# Shaping a minibinder around a leucine on an FMN reductase

A leucine on one helix of an NADPH-dependent FMN reductase from Bacillales lay in the middle of this binding site, with charged side chains off to one side. Facing it was a 70-residue minibinder of three helices. All structures and binding outcomes described here were computed, and none has been measured.

Target sequence: MITLKKVVTIYGGNSKNSRLYGLYKRVDQYLVDNHYEHHSIFVCDLPSDALIKGNFEDREILNAHKKVEDAEMVIIITPVYKSSFSGILKTYLDLLPEKIFHGKTVLPFAMGGTNAHVLMLDYALKPVITYLASKNILKGGFIHNSQIEKIHEDEYYIKDQAEERIVCELDRLEMYDYRGIEV

Starting binder: SEEEEKFEKDAEWLMEIFKEAFEEGFGVPLNREPVEKVADRYVDNYGIKLSPSQFQELVDRMWKYVLENQ

The two are predicted to dock like this:
Amino acid sequence: MITLKKVVTIYGGNSKNSRLYGLYKRVDQYLVDNHYEHHSIFVCDLPSDALIKGNFEDREILNAHKKVEDAEMVIIITPVYKSSFSGILKTYLDLLPEKIFHGKTVLPFAMGGTNAHVLMLDYALKPVITYLASKNILKGGFIHNSQIEKIHEDEYYIKDQAEERIVCELDRLEMYDYRGIEV
Amino acid sequence: SEEEEKFEKDAEWLMEIFKEAFEEGFGVPLNREPVEKVADRYVDNYGIKLSPSQFQELVDRMWKYVLENQ
Repeated sequence: MITLKKVVTIYGGNSKNSRLYGLYKRVDQYLVDNHYEHHSIFVCDLPSDALIKGNFEDREILNAHKKVEDAEMVIIITPVYKSSFSGILKTYLDLLPEKIFHGKTVLPFAMGGTNAHVLMLDYALKPVITYLASKNILKGGFIHNSQIEKIHEDEYYIKDQAEERIVCELDRLEMYDYRGIEV
Repeated sequence: SEEEEKFEKDAEWLMEIFKEAFEEGFGVPLNREPVEKVADRYVDNYGIKLSPSQFQELVDRMWKYVLENQ
């Protein structure tokens, strides 16, 4: 029996009309082209009241959690806000069950307007992922806003440097098992 | 040499990024070891290839900046 490996992307952008969504689309294309079963959680589409008030039992929140539970690999995509990851991403991460990332590889990506903010991957986001119990947190990539341009509705241009960074990190998804041991 | 000129351009650019992070108070190292991790993150994320000696020169410049701006 042949089954595709399941990947869930948690998209922490406030809208799907930004350059960050261009990054998401490139990630999705890579996963489809490489025969992954790709599921997506757009935090901005989840019920705002449930996120803000911490409704752990909201049906749409529980459905999103099931996508995470079922996945072997988790990709996180976030804008850089105030030198950190987005507030709406944090509202969703706060609702996740304890140890939800146990046994999963996690790959973070961030986009921002300041190259100095690459460090938010290491100092802001990774501590949260570590608390959620992933033992295989990939380095991830920071992409400067200038590297992705929106050309038309649903069409983005990604400069070569960013393309290489994105593909390089995605190629690492299966380099190590969920324990961080090279296979 | 061309190699020396490339390193100096890359190092200058990476130092600008480091100085900006330092001035924002983001990831301010108290000793040399964290500086090496920052330098490693930079060269990896931006695809800059350095020899071991070039890498240590970069770290030396970053650490010198920290010492001068405490």

Each variant was made from the best design so far, called the reference, and compared with it. Mutations always refer to the binder.

## The loop and its flanking helices

The binder was first altered by F26I and F55L. Its loop residue Phe26 had rested on that central target leucine, Leu119, while Phe55 in helix 3 had no lasting target contact. The predicted grip loosened. Ile26 reached target Ser83, His117 and Leu119, but binder Asp40 and Asp44 lost their salt bridges to target Lys139. Those distant losses may have mattered, though neither mutation could be singled out.

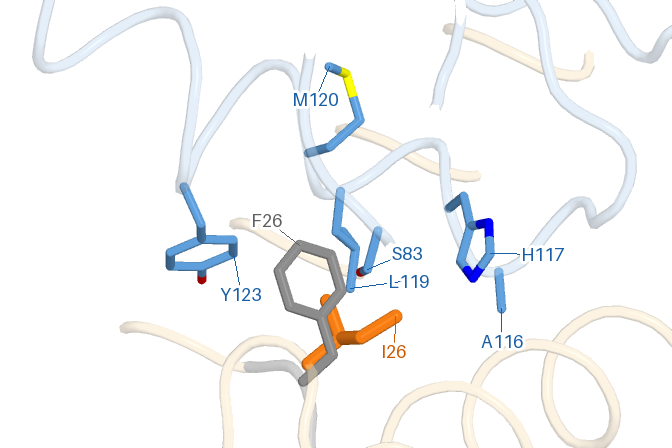
F26I near target Ser83, His117 and Leu119, with the old side chain gray, the new one orange and target residues blue. Here and below, any dashes link polar atoms that lie close in one sampled model; the text goes by what most predictions agree on, which may be fewer bonds.

The next variant combined D40N, D44N and N45L in helix 2. Both aspartates had paired with target Lys139, and Asp44 also with Arg165 and Arg172, while Asn45 had hydrogen-bonded to the backbone of target Phe142. Predicted affinity fell sharply. The binder could not be placed reliably, plausibly because the amides lacked the charge for salt bridges and leucine's side chain could not hydrogen-bond.

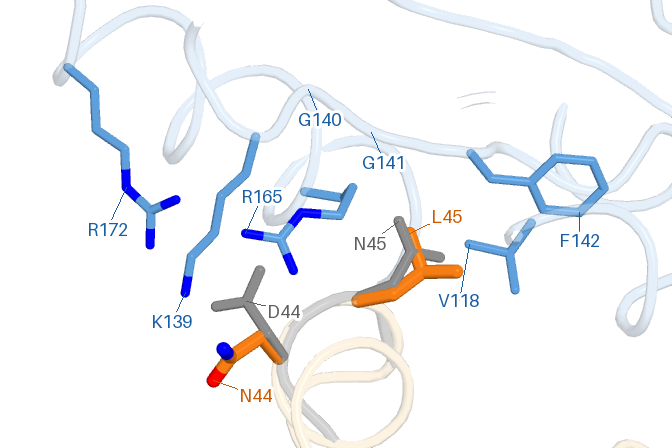
N45L and D44N laid onto the earlier pose, near target Lys139, Phe142, Arg165 and Arg172.

E20N and A21M changed helix 1, where Glu20 had leaned on target Ala116 and Ala21 had grazed Ala116 and Leu119. This pair was predicted to bind more loosely than the reference. No dependable bound arrangement emerged, and methionine may have been too bulky so close to the target helix.

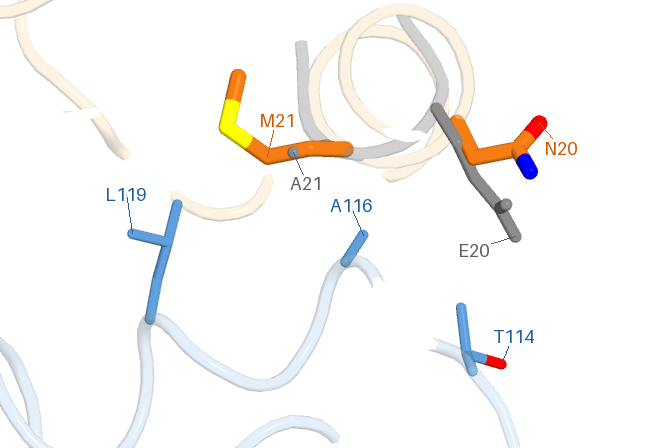
A21M and E20N beside target Thr114, Ala116 and Leu119.

## Around target Asn115 and Val118

The starting binder was then given M15L, E24D and Y46F. Met15 had no stable target partner, Glu24 had hydrogen-bonded to target His117, and Tyr46 had both touched and hydrogen-bonded to target Asn115. The variant was expected to bind better and became the reference.

Phe46 lay against target Asn115 and Val118, Asp24 kept the His117 bond, and Leu15 stayed out of the interface. Binder Ala21 settled onto target Ala116 and binder Arg41 onto target Lys139, which lost its bridge to Asp44. Nonpolar packing may have suited position 46 better than tyrosine's hydrogen bonds, but the three mutations shared the credit.

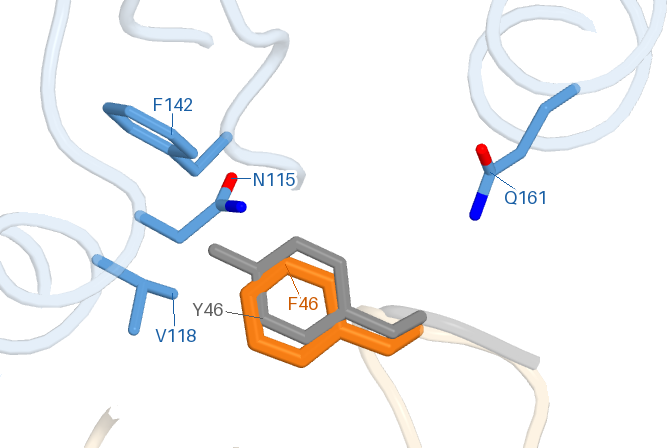
Y46F among target Asn115, Val118, Phe142 and Gln161.

F26N, R41N and N45V came next. In this reference, Phe26 had covered a target patch including Leu119, Met120 and Tyr123. Arg41 had formed a salt bridge with target Asp122, and both it and Asn45 had bonded to the target's backbone. The modelled grip weakened greatly, and no trustworthy pose remained. Stripping away nonpolar surface, a charge pair and hydrogen bonds together was probably too much.

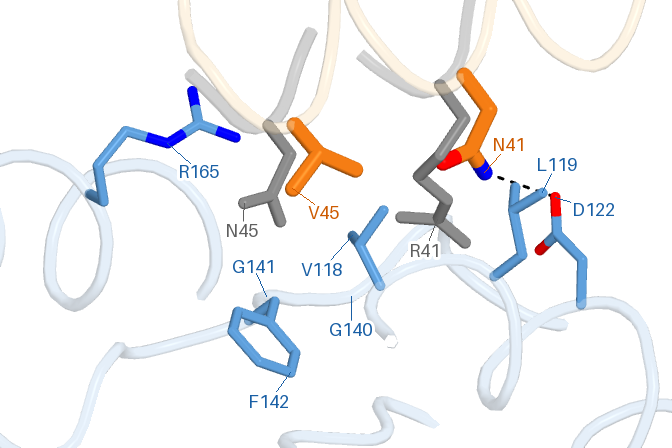
R41N and N45V near target Val118, Leu119, Asp122 and Phe142.

## Helix 2 and the charged patch

In the V38I and D44Y variant, the replaced valine had touched target Leu119. The replaced aspartate had bridged to target Arg165 and Arg172 while sitting near the similarly charged Glu169. Computed affinity rose, and both mutations were carried forward.

Ile38 still met Leu119. Tyr44 lay along target Lys139, Arg165 and Glu169, hydrogen-bonding to the last, although binder Asp24 and Asn45 each lost a hydrogen bond. The gain could have come from fuller packing by isoleucine, relief of charge repulsion, or both.

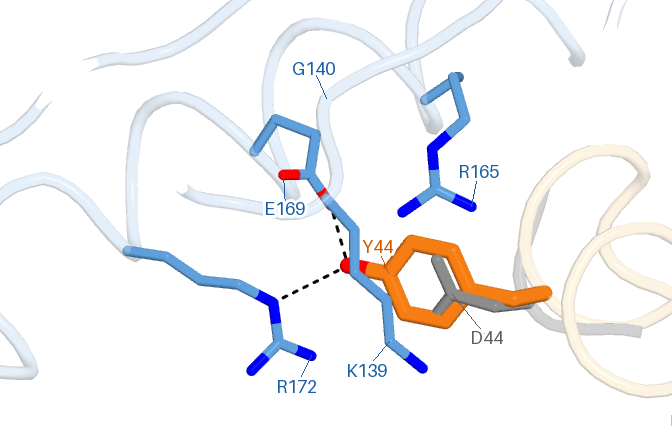
D44Y facing target Lys139, Arg165, Glu169 and Arg172.

D40E and F46R replaced the aspartate paired with target Lys139 and the ring resting on target Asn115 and Val118. The prediction was for looser binding than the reference. The binder adopted a different pose, with Arg46 bridging to target Asp171 and Glu40 finding no consistent partner. A charge at position 46 may have favored a new location over the ring's partly nonpolar seat.

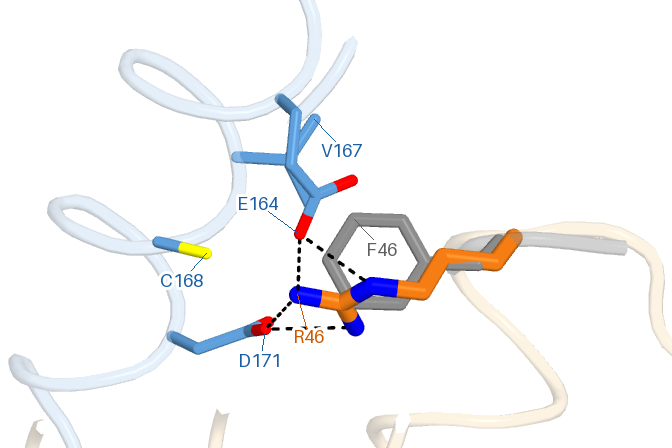
F46R with the old binder laid onto the new pose, near target Glu164, Val167, Cys168 and Asp171.

Another variant received A21V and F46L. Ala21 had only brushed target Ala116, while Phe46 had sat on Asn115 and Val118, its backbone bonded to target Gln161. It was expected to bind far worse. With no reliable pose, the cause was uncertain: valine might have crowded the target helix, or leucine might have filled the ring's space poorly.

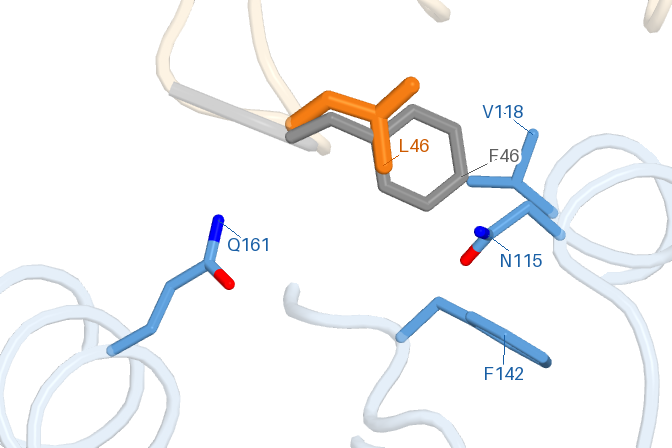
F46L beside target Asn115, Val118, Phe142 and Gln161.

## The loop edge and helix 3

The binder was next altered by D24L and F26I. Asp24 no longer had a steady target contact, and Phe26 had spread over target Ser83, Leu119, Met120 and Tyr123. The predicted grip tightened, making this the reference.

Leu24 skimmed target Ala116 and His117, and Ile26 touched only Leu119. Binder Glu20 gained a hydrogen bond to target Thr114 and Asn45 regained its backbone bond to target Arg165, while Ile17 left target Ala116. Since F26I had also appeared in a losing pair, its value probably depended on the surrounding sequence, or the gain came from Leu24.

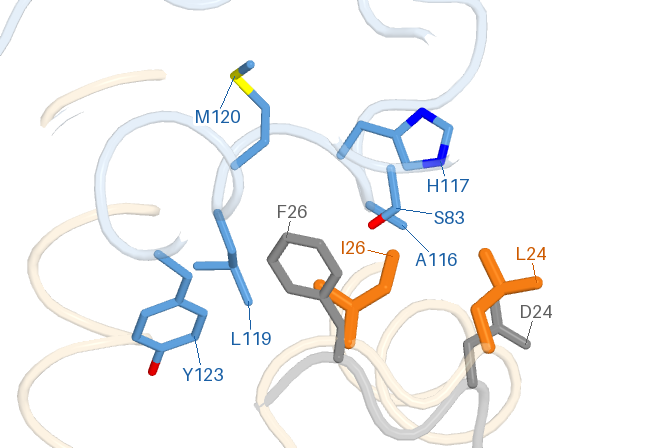
F26I and D24L near target Ala116, His117, Leu119 and Tyr123.

S53K and M62L changed two helix 3 residues without persistent target contacts. Predicted affinity stayed about level, and the reference was kept. The new side chains did not engage the target either, which probably explained the indifference.

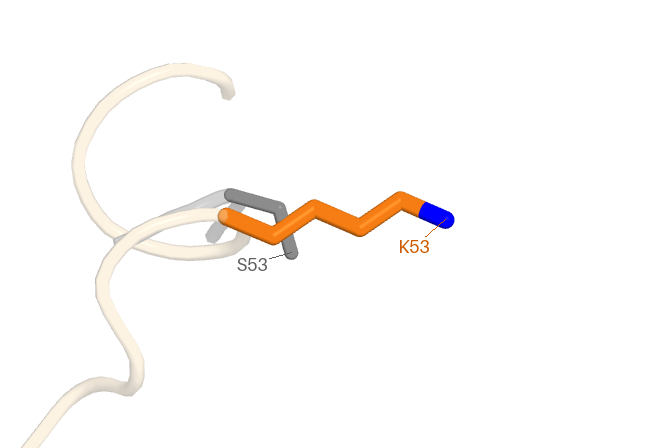
S53K, with no target residue near enough to draw.

## Facing target Arg165 and Asp122

Y44D and F55L restored the aspartate where tyrosine had lain along target Lys139, Arg165 and Glu169, and again replaced the noncontacting Phe55. In the prediction, this variant was about indistinguishable from the reference, which stayed. Asp44 recovered its bridges to Arg165 and Arg172, while binder Asp40 lost its own to Lys139. Position 44 apparently accepted either chemistry, suggesting that V38I had mattered in the earlier gain.

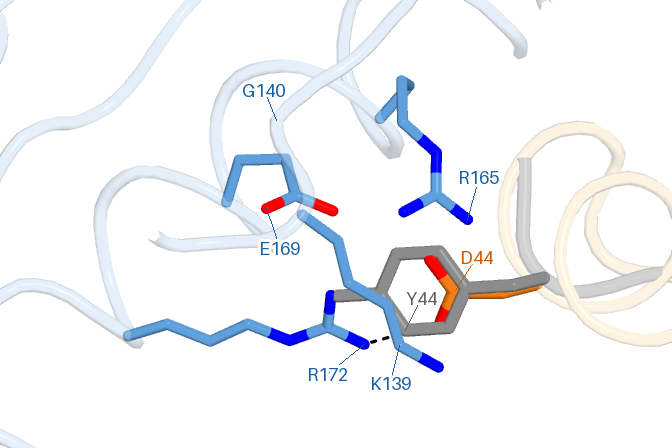
Y44D beside target Lys139, Arg165, Glu169 and Arg172.

The binder was then given R41E and F46H. Arg41 had stretched across target Val118, Leu119 and Leu121, pairing with Asp122 and bonding to the Lys139 backbone, while Phe46 had covered Asn115 and Val118. Much worse binding was expected, and no convincing complex formed. Glutamate would likely repel Asp122, and the more polar histidine may have added to the damage.

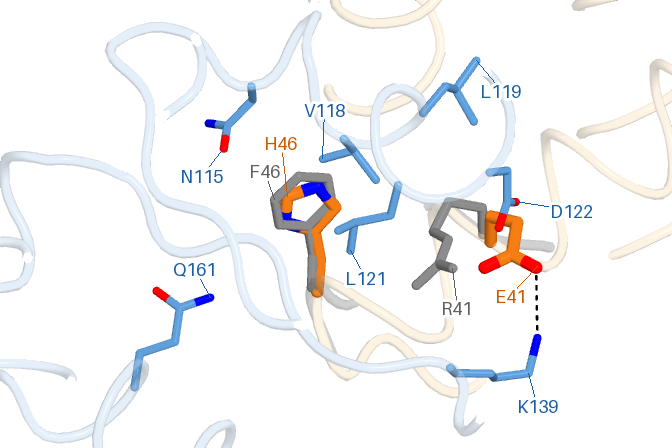
R41E and F46H among target Asn115, Val118, Asp122 and Lys139.

## Around target Leu119 and Ala116

E2P and I38V altered a helix 1 glutamate outside the interface and the isoleucine touching target Leu119. The computed grip slackened greatly. Val38 still touched Leu119 and Pro2 had no target partner, so the contacts did not explain the drop. Thinner packing by valine or a disturbance of the helix by proline could have contributed.

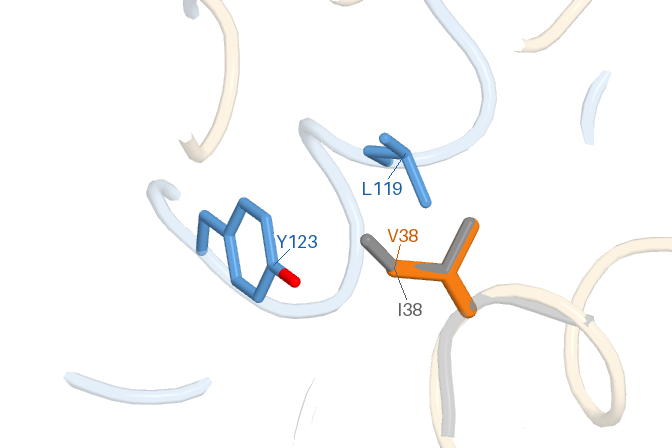
I38V near target Leu119 and Tyr123.

For the V28Q and S53K variant, neither original residue had held a steady target contact. Modelled affinity fell. The replacements made none either, but binder Arg41 slipped off target Leu119 and Asn45 lost its backbone bond to target Arg165, while Ile26 picked up target Met120. Because S53K had been part of a neutral pair, an indirect effect of Gln28 on the loop seemed likelier.

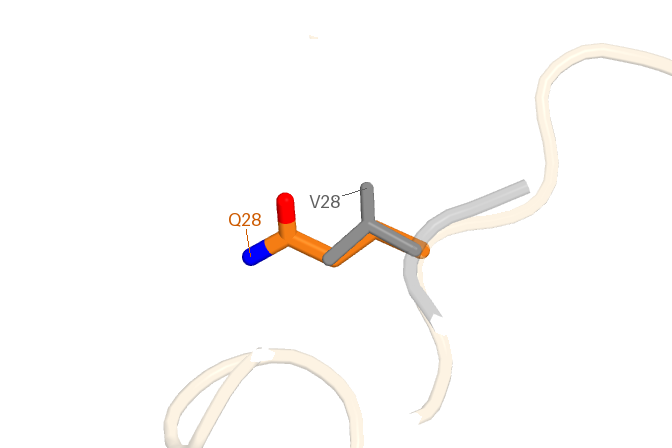
V28Q, with no target residue close enough to show.

I17V and A21V replaced residues resting on target Asn115 and Ala116, respectively. The pair was predicted to be far looser than the reference. Val17 touched both target residues and binder Trp13 reached Asn115, but Val21 merely grazed target Leu119. Binder Glu20 lost target Thr114, and Ile26 lost Leu119. Every variant that enlarged Ala21 had fared worse, suggesting limited room there, although that change was never tested alone.

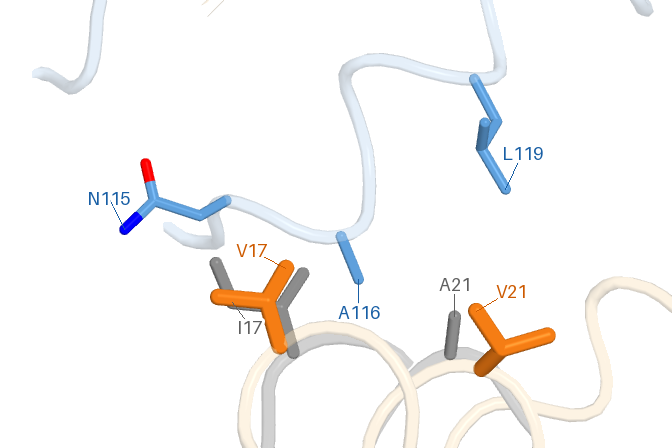
I17V and A21V against target Asn115, Ala116 and Leu119.

## What this surface favored

The best design was the reference established by D24L and F26I. Relative to the start it carried M15L, E24L, F26I, V38I, D44Y and Y46F, and it was predicted to bind far better, through a confidently modelled interface.

Its sequence: SEEEEKFEKDAEWLLEIFKEAFELGIGVPLNREPVEKIADRYVYNFGIKLSPSQFQELVDRMWKYVLENQ

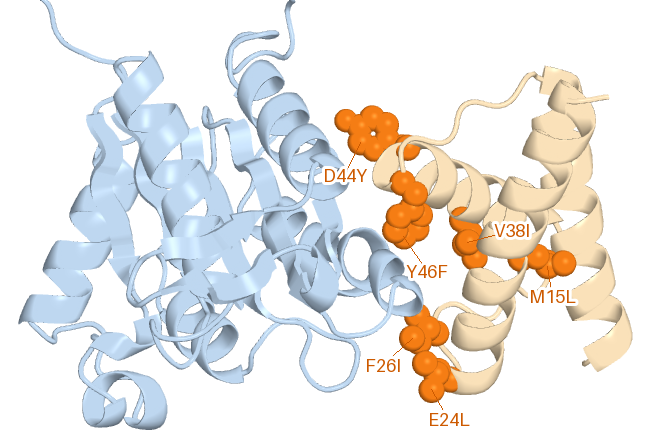
The whole final complex, with the target pale blue, the binder pale orange and side chains that differ from the start as orange spheres.

Because mutations always came in groups, the preferences at single positions remained inferences. The predictions favored an interface carried by binder helix 2: arginine at 41 to pair with target Asp122, asparagine at 45 to bond to the Phe142 backbone, and phenylalanine at 46 over Asn115 and Val118. They favored surrounding target Leu119 with hydrophobic side chains, here binder Ile26, Ile38 and the never-mutated Tyr42. At the charged patch, binder Asp40 paired with target Lys139, and either tyrosine or aspartate served at 44.

On helix 1, the predictions favored a small alanine at 21 against target Ala116, with Ile17 and Glu20 alongside. They went against variants that added bulk at 21, removed the positive charge at 41, put a nonpolar residue at 45, swapped Phe46 for leucine, histidine or arginine, or placed glutamine at loop position 28.